Q: The target is the damage-inducible protein DinB.

Target sequence: MDDQSSTVRAPAPARVDPPLAADERTMLTTWLEWHRATVHAKCAGLDPSLSSAAPLPTSPLMTVGGVVSHLRWVEAYWFETVMLNQPDLGPGGKGDPDAEWRRGAEAPLGLLLEEYEAQCAGSREITAKLELGSSARREREPGSRPTLRWVLMHMVEETARHNGHLDLLRELADGARGE

Starting nanobody: QVQLVESGGGSVQAGGSLRLSCAASGNISDFYLVGWFRQAPGKEREGVAALFVKYEVAYYADSVKGRFTVSLDNAKNTVYLQMNSLKPEDTALYYCAATESYELFSSLNEESFDYWGQGTQVTVSA

The two are predicted to dock like this:
């Protein structure tokens, strides 16, 4: 299929079903990949002007763009800041928990998806270089360090939950349905 | 004072290749995004390619996708644009641009970029 819609739209990663049986690393990584690809799938074909639509009156920052921006920075936090003790460069880490959501409501969806895919590439490299039992380089509390295993499981949970939000946001925006 | 210096431009026949270089006076790994733009005579400047420097992930305009490749050499503090299968419509003044800012409009929109080089001419004859 020839994509003629925009020069800013990243190619969507193919969605590959996780195997029904595999070792722990393969199960965790393929489920995370399935959900990362789902973020792109739920955004594909959306009129970019609708990425900032906020259909929940009590949650004005719950938008398609907001979810993508949030997930991008959640990826950076867990894989870079927590696992590798790199500085937290995300807008929300400095006393404004809504900053990444607000950025997502304001920035173009194509850019947000590019940033998400670039971040996921970095997260994959980090995952490939560490063992599942590797402890994070940053303590969450004194003496408390998650393992890569924990981070991968959390990212599956985090991304899946927000894909559920994307399902509803997409349907409310233009009627598109599906998982 | 960040400076970007392009090099590698020149004349080539259609179907040929050129590699452009963008050398930075500061540390290139401090940039969030490095981009390549071009301006043909009488036309507006347009985005060609952009690289998210930290992750080395590149995005391309449809008109060059599959023919141009961006790469980074951290040791040489340089970003490259490899241009293959060149066409006469690729004739333009090519600029390197960069930003440290996470507040972008688009990876291929010139308003996202703070620093600009002087440009290097690429001419592709039929």
């Amino acid at each position: 299929m020839d994509d003629q819609s925009s020069t800013v739209r990243a190619p969507a990663p193919a969605r590959v079903d996780p195997p029904l049986a595999a070792d722990e690393r393969t199960m965790l990584t393929t489920w995370l990949e399935w959900h990362r690809a789902t973020v792109h799938a739920k955004c594909a074909g959306l009129d970019p002007s609708l990425s900032s639509a906020a259909p929940l009156p009590t949650s004005p920052l719950m938008t398609v763009g907001g979810v993508v921006s949030h997930l991008r920075w959640v990826e950076a936090y867990w894989f870079e800041t927590v696992m590798l003790n790199q500085p937290d460069l995300g807008p929300g880490g400095k006393g404004d928990p809504d900053a990444e959501w607000r950025r997502g409501a304001e920035a173009p969806l194509g850019l947000l998806l590019e940033e998400y895919e670039a971040q996921c590439a970095g997260s994959r490299e980090i995952t490939a270089k560490l063992e599942l039992g590797s402890s994070a380089r940053r303590e969450r509390e004194p003496g408390s360090r998650p393992t890569l295993r924990w981070v991968l499981m959390h990212m599956v949970e985090e991304t899946a939950r927000h894909n559920g939000h994307l399902d509803l946001l997409r349907e409310l925006a233009d009627g598109a349905r599906g998982e | 004072q960040v400076q970007l210096v392009e090099s590698g431009g020149g004349s080539v026949q259609a179907g040929g290749s050129l590699r452009l270089s963008c050398a930075a006076s500061g540390n290139i790994s401090d940039f969030y995004l490095v981009g390549w733009f071009r301006q043909a005579p009488g036309k507006e400047r347009e985005g060609v390619a952009a690289l998210f420097v930290k992750y080395e992930v590149a995005y391309y305009a449809d008109s060059v996708k599959g023919r141009f490749t961006v790469s980074l050499d951290n040791a040489k503090n340089t970003v490259y644009l490899q241009m293959n299968s060149l066409k006469p419509e690729d004739t333009a003044l090519y600029y390197c641009a960069a930003t440290e800012s996470y507040e972008l409009f688009s990876s291929l929109n010139e308003e996202s970029f703070d620093y600009w080089g002087q440009g290097t001419q690429v001419t592709v004859s039929a």

A: All structures and binding outcomes here are computed predictions, not measurements.

Q: Numbering each chain sequentially, what does Ser107→Trp in the nanobody's CDR3 do?

A: The mutant is predicted to bind far worse. Ser107 hydrogen-bonds to target Glu114, and with tryptophan no reliable binding arrangement emerges. A large ring probably cannot stand in for that small hydroxyl.

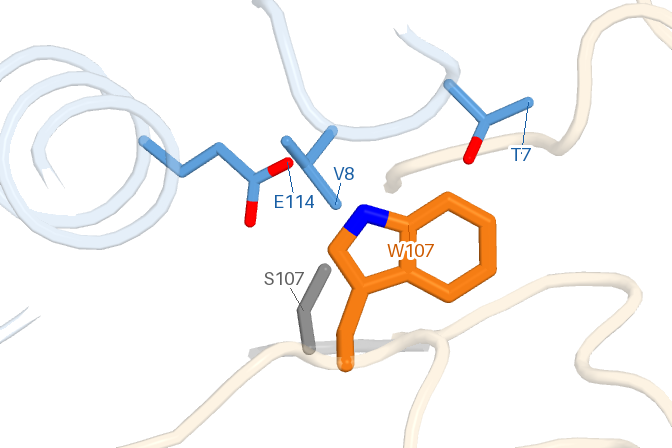
Ser107→Trp overlaid on the earlier pose, with the old side chain gray, the new one orange, and target Thr7, Val8 and Glu114 blue. Throughout, dashed lines are the polar contacts of just the one model drawn; the discussion ignores those that don't recur across predictions.

Q: And next door, Ser106→Trp?

A: Predicted binding is much worse. Ser106 only grazes target Leu111, yet the tryptophan mutant cannot be placed with confidence. With so little contact to lose, the added bulk is the likelier problem.

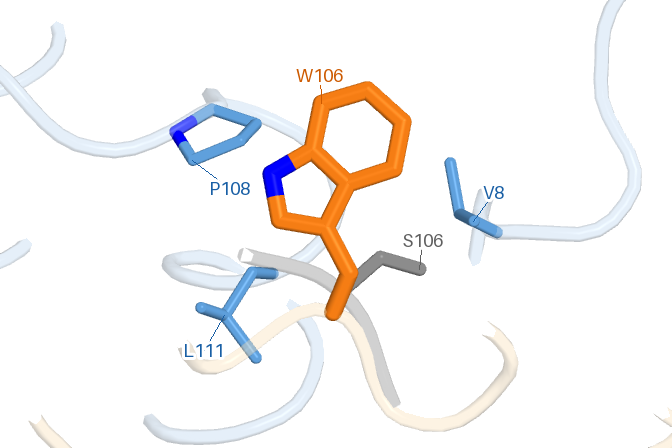
Ser106→Trp overlaid on the earlier pose, near target Val8, Pro108 and Leu111.

Q: What about Tyr55→Phe in CDR2?

A: It is predicted to bind far worse. Tyr55 lies against target Glu80, Ala118, Gln119 and Gly122, hydrogen-bonding to Glu80 and Gln119. Phenylalanine lacks only the hydroxyl, yet the docking becomes uncertain, which suggests those hydrogen bonds matter greatly.

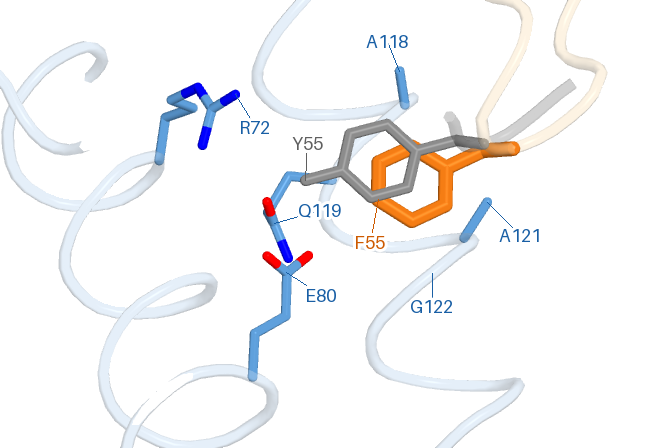
Tyr55→Phe with target Glu80, Ala118, Gln119 and Gly122.

Q: How does Tyr32→Phe + Val57→Gln fare, in CDR1 and CDR2?

A: Much worse, by prediction, with no dependable pose. Phenylalanine lacks the hydroxyl of Tyr32, which hydrogen-bonds to target Arg72 and Glu115. Glutamine puts a longer, polar chain where Val57 rests on target Ala118. Either edit could be responsible.

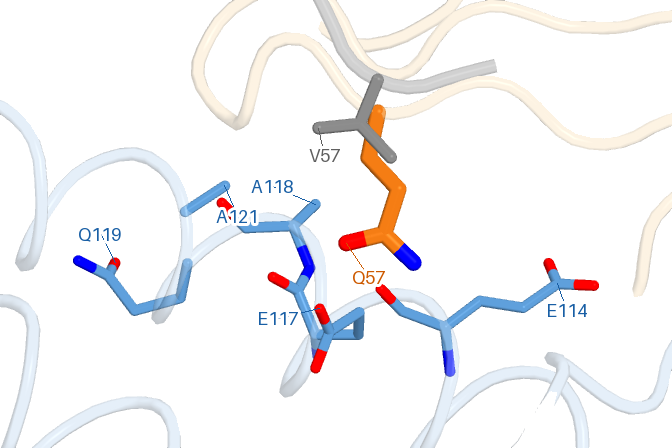
Val57→Gln overlaid on the earlier pose, near target Glu117, Ala118 and Ala121.

Q: What happens with Leu104→Phe in CDR3?

A: This mutant is predicted to bind far worse. Leu104 nestles against target Leu111, and phenylalanine yields no convincing complex. Both side chains are hydrophobic, so size or shape is the probable issue.

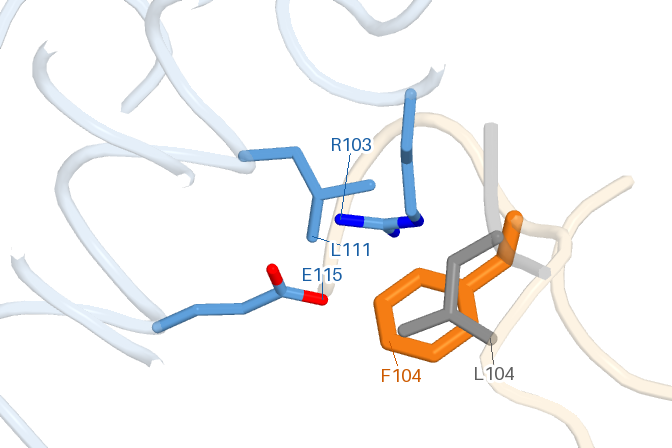
Leu104→Phe with target Arg103, Leu111 and Glu115.

Q: And Tyr55→Lys + Tyr59→Arg, both in CDR2?

A: Expected binding is far worse, and the pose is unresolved. Besides Tyr55, this replaces Tyr59, which contacts target Ala10 and Glu114 and hydrogen-bonds to the latter's backbone. Positive charges near target glutamates apparently do not make up for the two tyrosines.

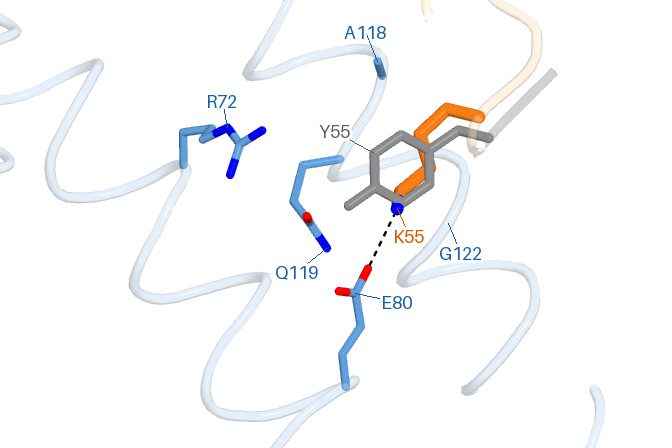
Tyr55→Lys with target Arg72, Glu80 and Gln119.

Q: What does Leu108→Arg in CDR3 do?

A: It is predicted to bind better, and it replaces the starting design as the running best. Leucine merely brushes target Thr7, whereas arginine forms a salt bridge with target Glu114. Binder Tyr59 loses its contact with target Ala10, but the new charge pair seems to outweigh that.

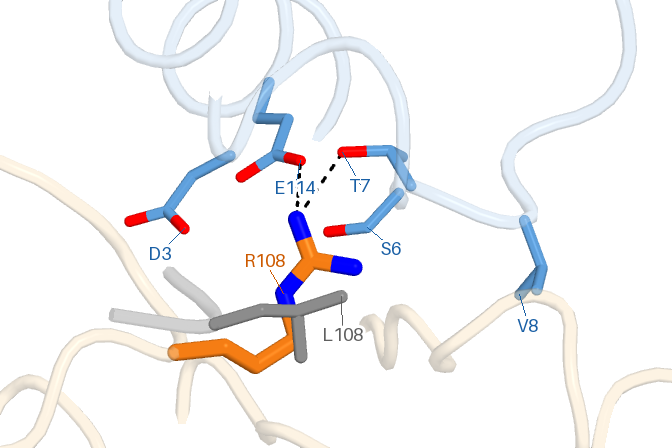
Leu108→Arg with target Thr7, Val8 and Glu114.

Q: From there, what about Tyr55→Arg + Arg108→Tyr?

A: The pair is predicted to bind much worse than the running best. It gives up both the salt bridge to target Glu114 and the tyrosine that bonds to target Glu80 and Gln119. No trustworthy pose remains, and the two losses cannot be weighed separately.

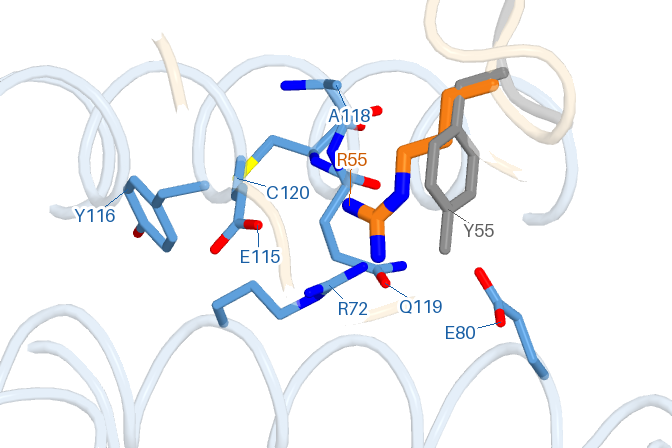
Tyr55→Arg overlaid on the earlier pose, near target Arg72, Glu80 and Gln119.

Q: And Tyr55→Ala + Ser106→Thr?

A: Modelled binding is far worse, with no clear placement. Alanine removes the ring and hydroxyl of Tyr55, while threonine adds a methyl group near target Leu111. The earlier Tyr55→Phe result makes the alanine a suspect, but the threonine's own effect is unknown.

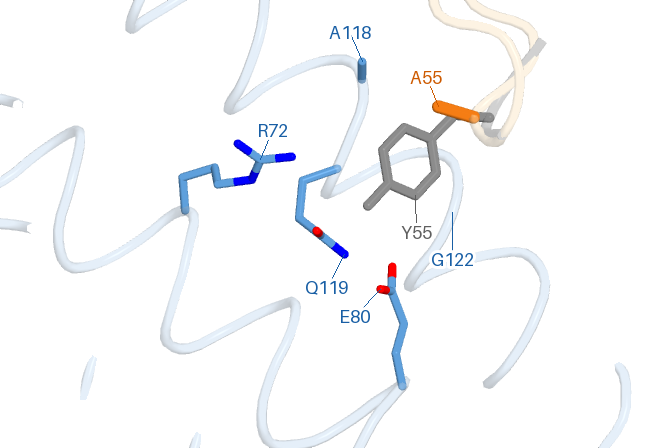
Tyr55→Ala overlaid on the earlier pose, near target Glu80, Ala118 and Gln119.

Q: How about Phe52→Asn in CDR2?

A: It is predicted to bind far worse. Phe52 lies across Glu114, Glu115 and Ala118 on a target helix. The mutant has no reliable pose, plausibly because small, polar asparagine cannot cover that surface.

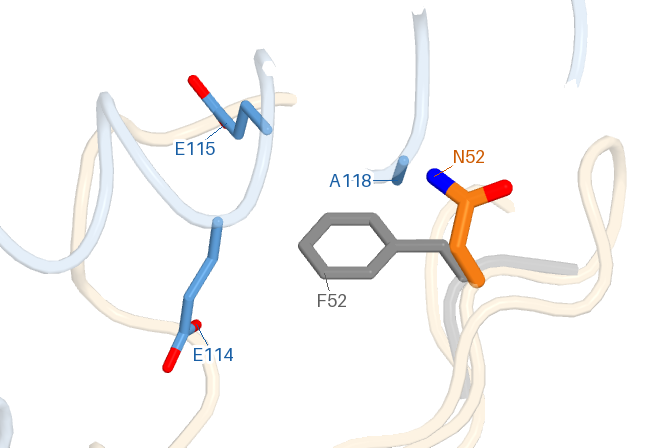
Phe52→Asn overlaid on the earlier pose, near target Glu114, Glu115 and Ala118.

Q: What does Ser106→Trp do now that the binder carries Arg108?

A: Again, predicted binding is much worse. Serine's glancing contact with target Leu111 gives way to an uncertain complex, so the added salt bridge does not appear to rescue tryptophan here.

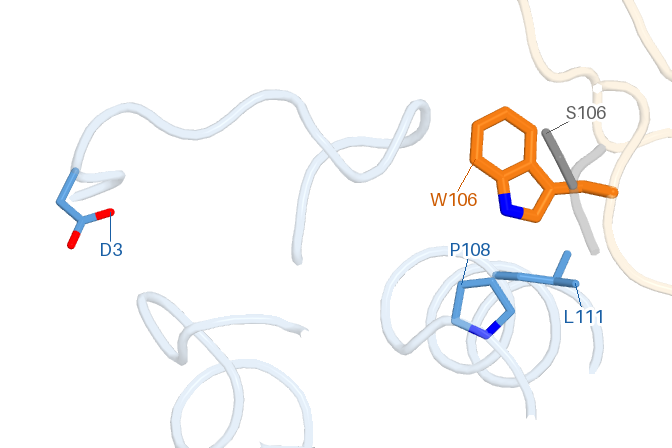
Ser106→Trp with target Asp3, Pro108 and Leu111.

Q: What about Tyr59→Ile + Phe105→Leu, in CDR2 and CDR3?

A: This mutant is predicted to bind better, and both edits join Arg108 in the running best. Beforehand, Tyr59 contacts target Arg9, Glu114 and Glu117, hydrogen-bonding to Glu117 and the Glu114 backbone. Isoleucine keeps only the packing against Glu114. Meanwhile, Phe105 hardly reaches target Pro108 and Leu111, but leucine settles against target Glu106 and Ala107. That closer fit may offset the lost hydrogen bonds, though neither edit can be credited alone.

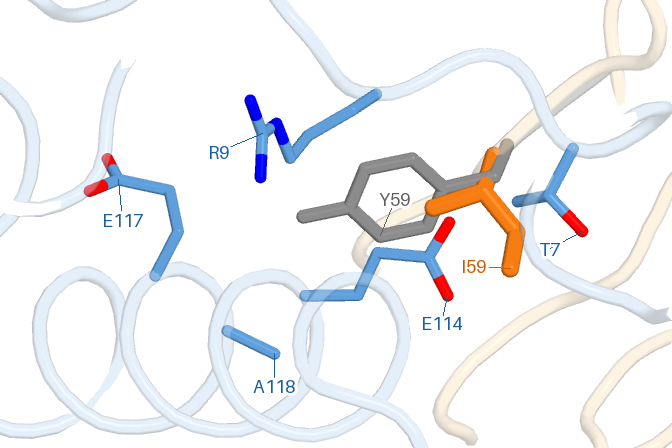
Tyr59→Ile with target Arg9, Glu114 and Glu117.

Q: And Ser106→Tyr?

A: The prediction is for far worse binding. Serine skims target Asp3 and Leu111, while tyrosine rests on target Pro108. Binder Tyr102 gains a backbone hydrogen bond to target Arg103, and binder Arg108 reaches target Val8. However, binder Tyr32 loses its hydrogen bond to target Arg72, and binder Leu105 leaves target Ala107. The ring seems to gain contacts at the expense of more useful ones.

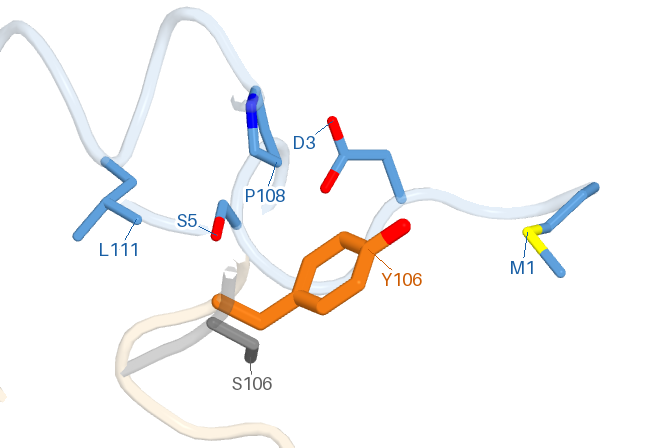
Ser106→Tyr with target Asp3, Pro108 and Leu111.

Q: How does Tyr102→Pro + Leu105→Ile in CDR3 turn out?

A: It is predicted to bind much worse. Tyr102 packs against target Trp73 and Leu89, whereas proline offers just a backbone hydrogen bond to target Arg103. At binder position 105, isoleucine trades the contacts with target Glu106 and Ala107 for a faint touch on target Pro108 and Leu111. Lost packing at either site could explain the drop.

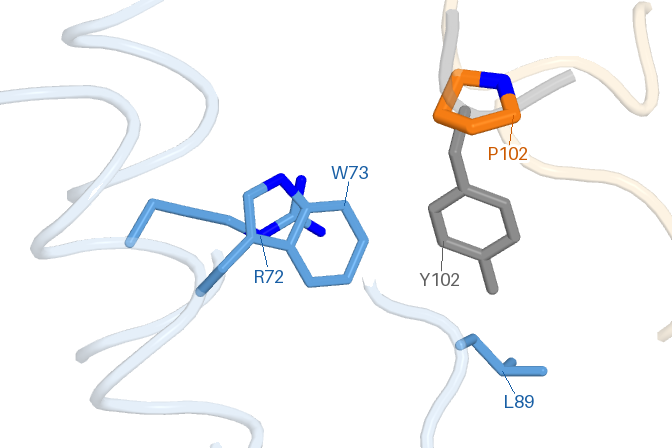
Tyr102→Pro with target Arg72, Trp73 and Leu89.

Q: What about Tyr55→Glu?

A: Computed binding is far worse, without a credible pose. Glutamate removes the ring lying on target Ala118 and Gly122, and its charge may repel target Glu80, one of tyrosine's hydrogen-bond partners.

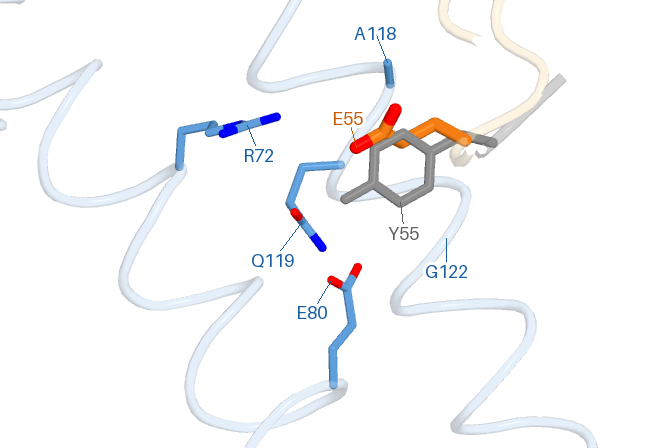
Tyr55→Glu overlaid on the earlier pose, near target Arg72, Glu80 and Gln119.

Q: What does Leu104→Phe do on the present running best?

A: It is predicted to bind worse. Here Leu104 makes a backbone hydrogen bond to target Arg103, while phenylalanine holds no consistent contact and the nanobody shifts. Binder Tyr102 picks up target Pro91 and Arg103, binder Leu105 moves from target Ala107 to Leu111, and binder Ser107 loses its hydrogen bond to target Glu114. Again, the ring appears to fit poorly.

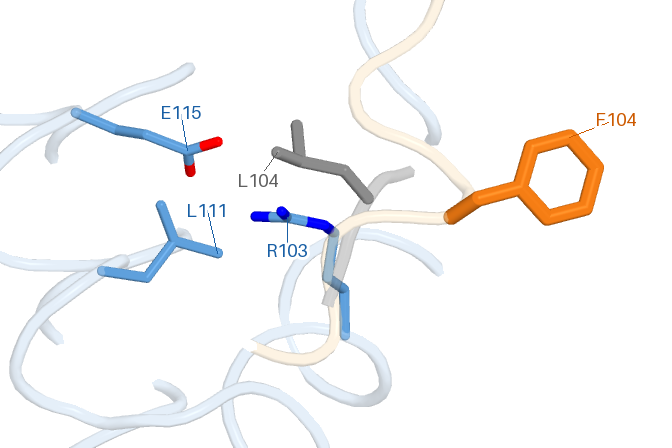
Leu104→Phe with target Arg103, Leu111 and Glu115.

Q: And Leu104→Ile?

A: Predicted binding is better, making this the running best. Isoleucine keeps the backbone hydrogen bond to target Arg103 and adds packing against target Leu111, although binder Tyr32 no longer packs against target Glu115. Branching closer to the backbone may present the same hydrophobic bulk at a better angle.

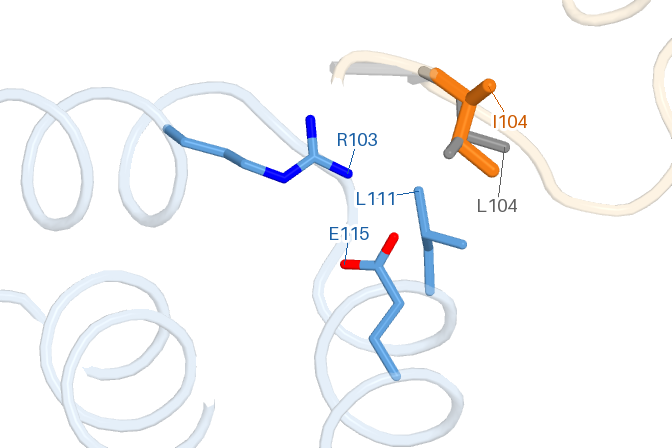
Leu104→Ile with target Arg103, Leu111 and Glu115.

Q: Which design is best overall?

A: The one carrying Tyr59→Ile + Leu104→Ile + Phe105→Leu + Leu108→Arg. It is predicted to bind far better than the start, with a confidently modelled interface.

Final nanobody: QVQLVESGGGSVQAGGSLRLSCAASGNISDFYLVGWFRQAPGKEREGVAALFVKYEVAIYADSVKGRFTVSLDNAKNTVYLQMNSLKPEDTALYYCAATESYEILSSRNEESFDYWGQGTQVTVSA

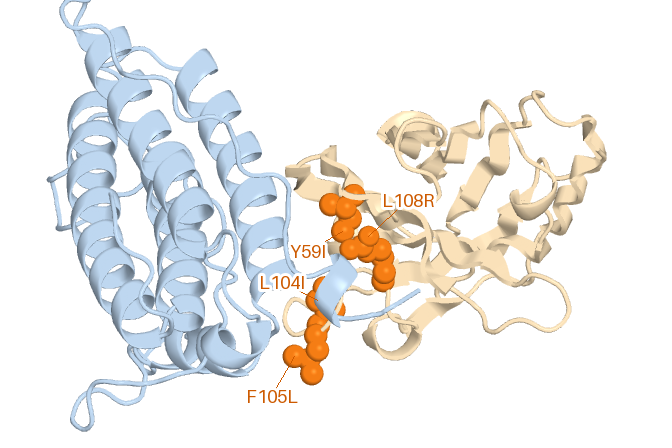
The whole final complex, with the target pale blue, the binder pale orange and side chains that differ from the start as orange spheres.

Q: So what does this target want from a binder?

A: In CDR2, the predictions favor aromatic Phe52 against the target helix and tyrosine specifically at 55, hydrogen-bonding to target Glu80 and Gln119. Beside them, binder Lys54 forms a salt bridge with target Glu80, though no mutant tests it, and binder Val57 and Ile59 pack against target Ala118 and Glu114. The best design also keeps Tyr32 bonded to target Arg72 and Glu115, and Tyr102 against target Trp73 and Leu89, though each is tested only in a paired edit.

In CDR3, they favor aliphatic side chains, with Ile104 on target Leu111 and Leu105 on target Ala107. Then come a small serine at 106, and a hydroxyl at 107 and a positive charge at 108 that both engage target Glu114. They argue against replacing binder Tyr55, making position 52 small and polar, or putting aromatic rings at 104, 106 or 107.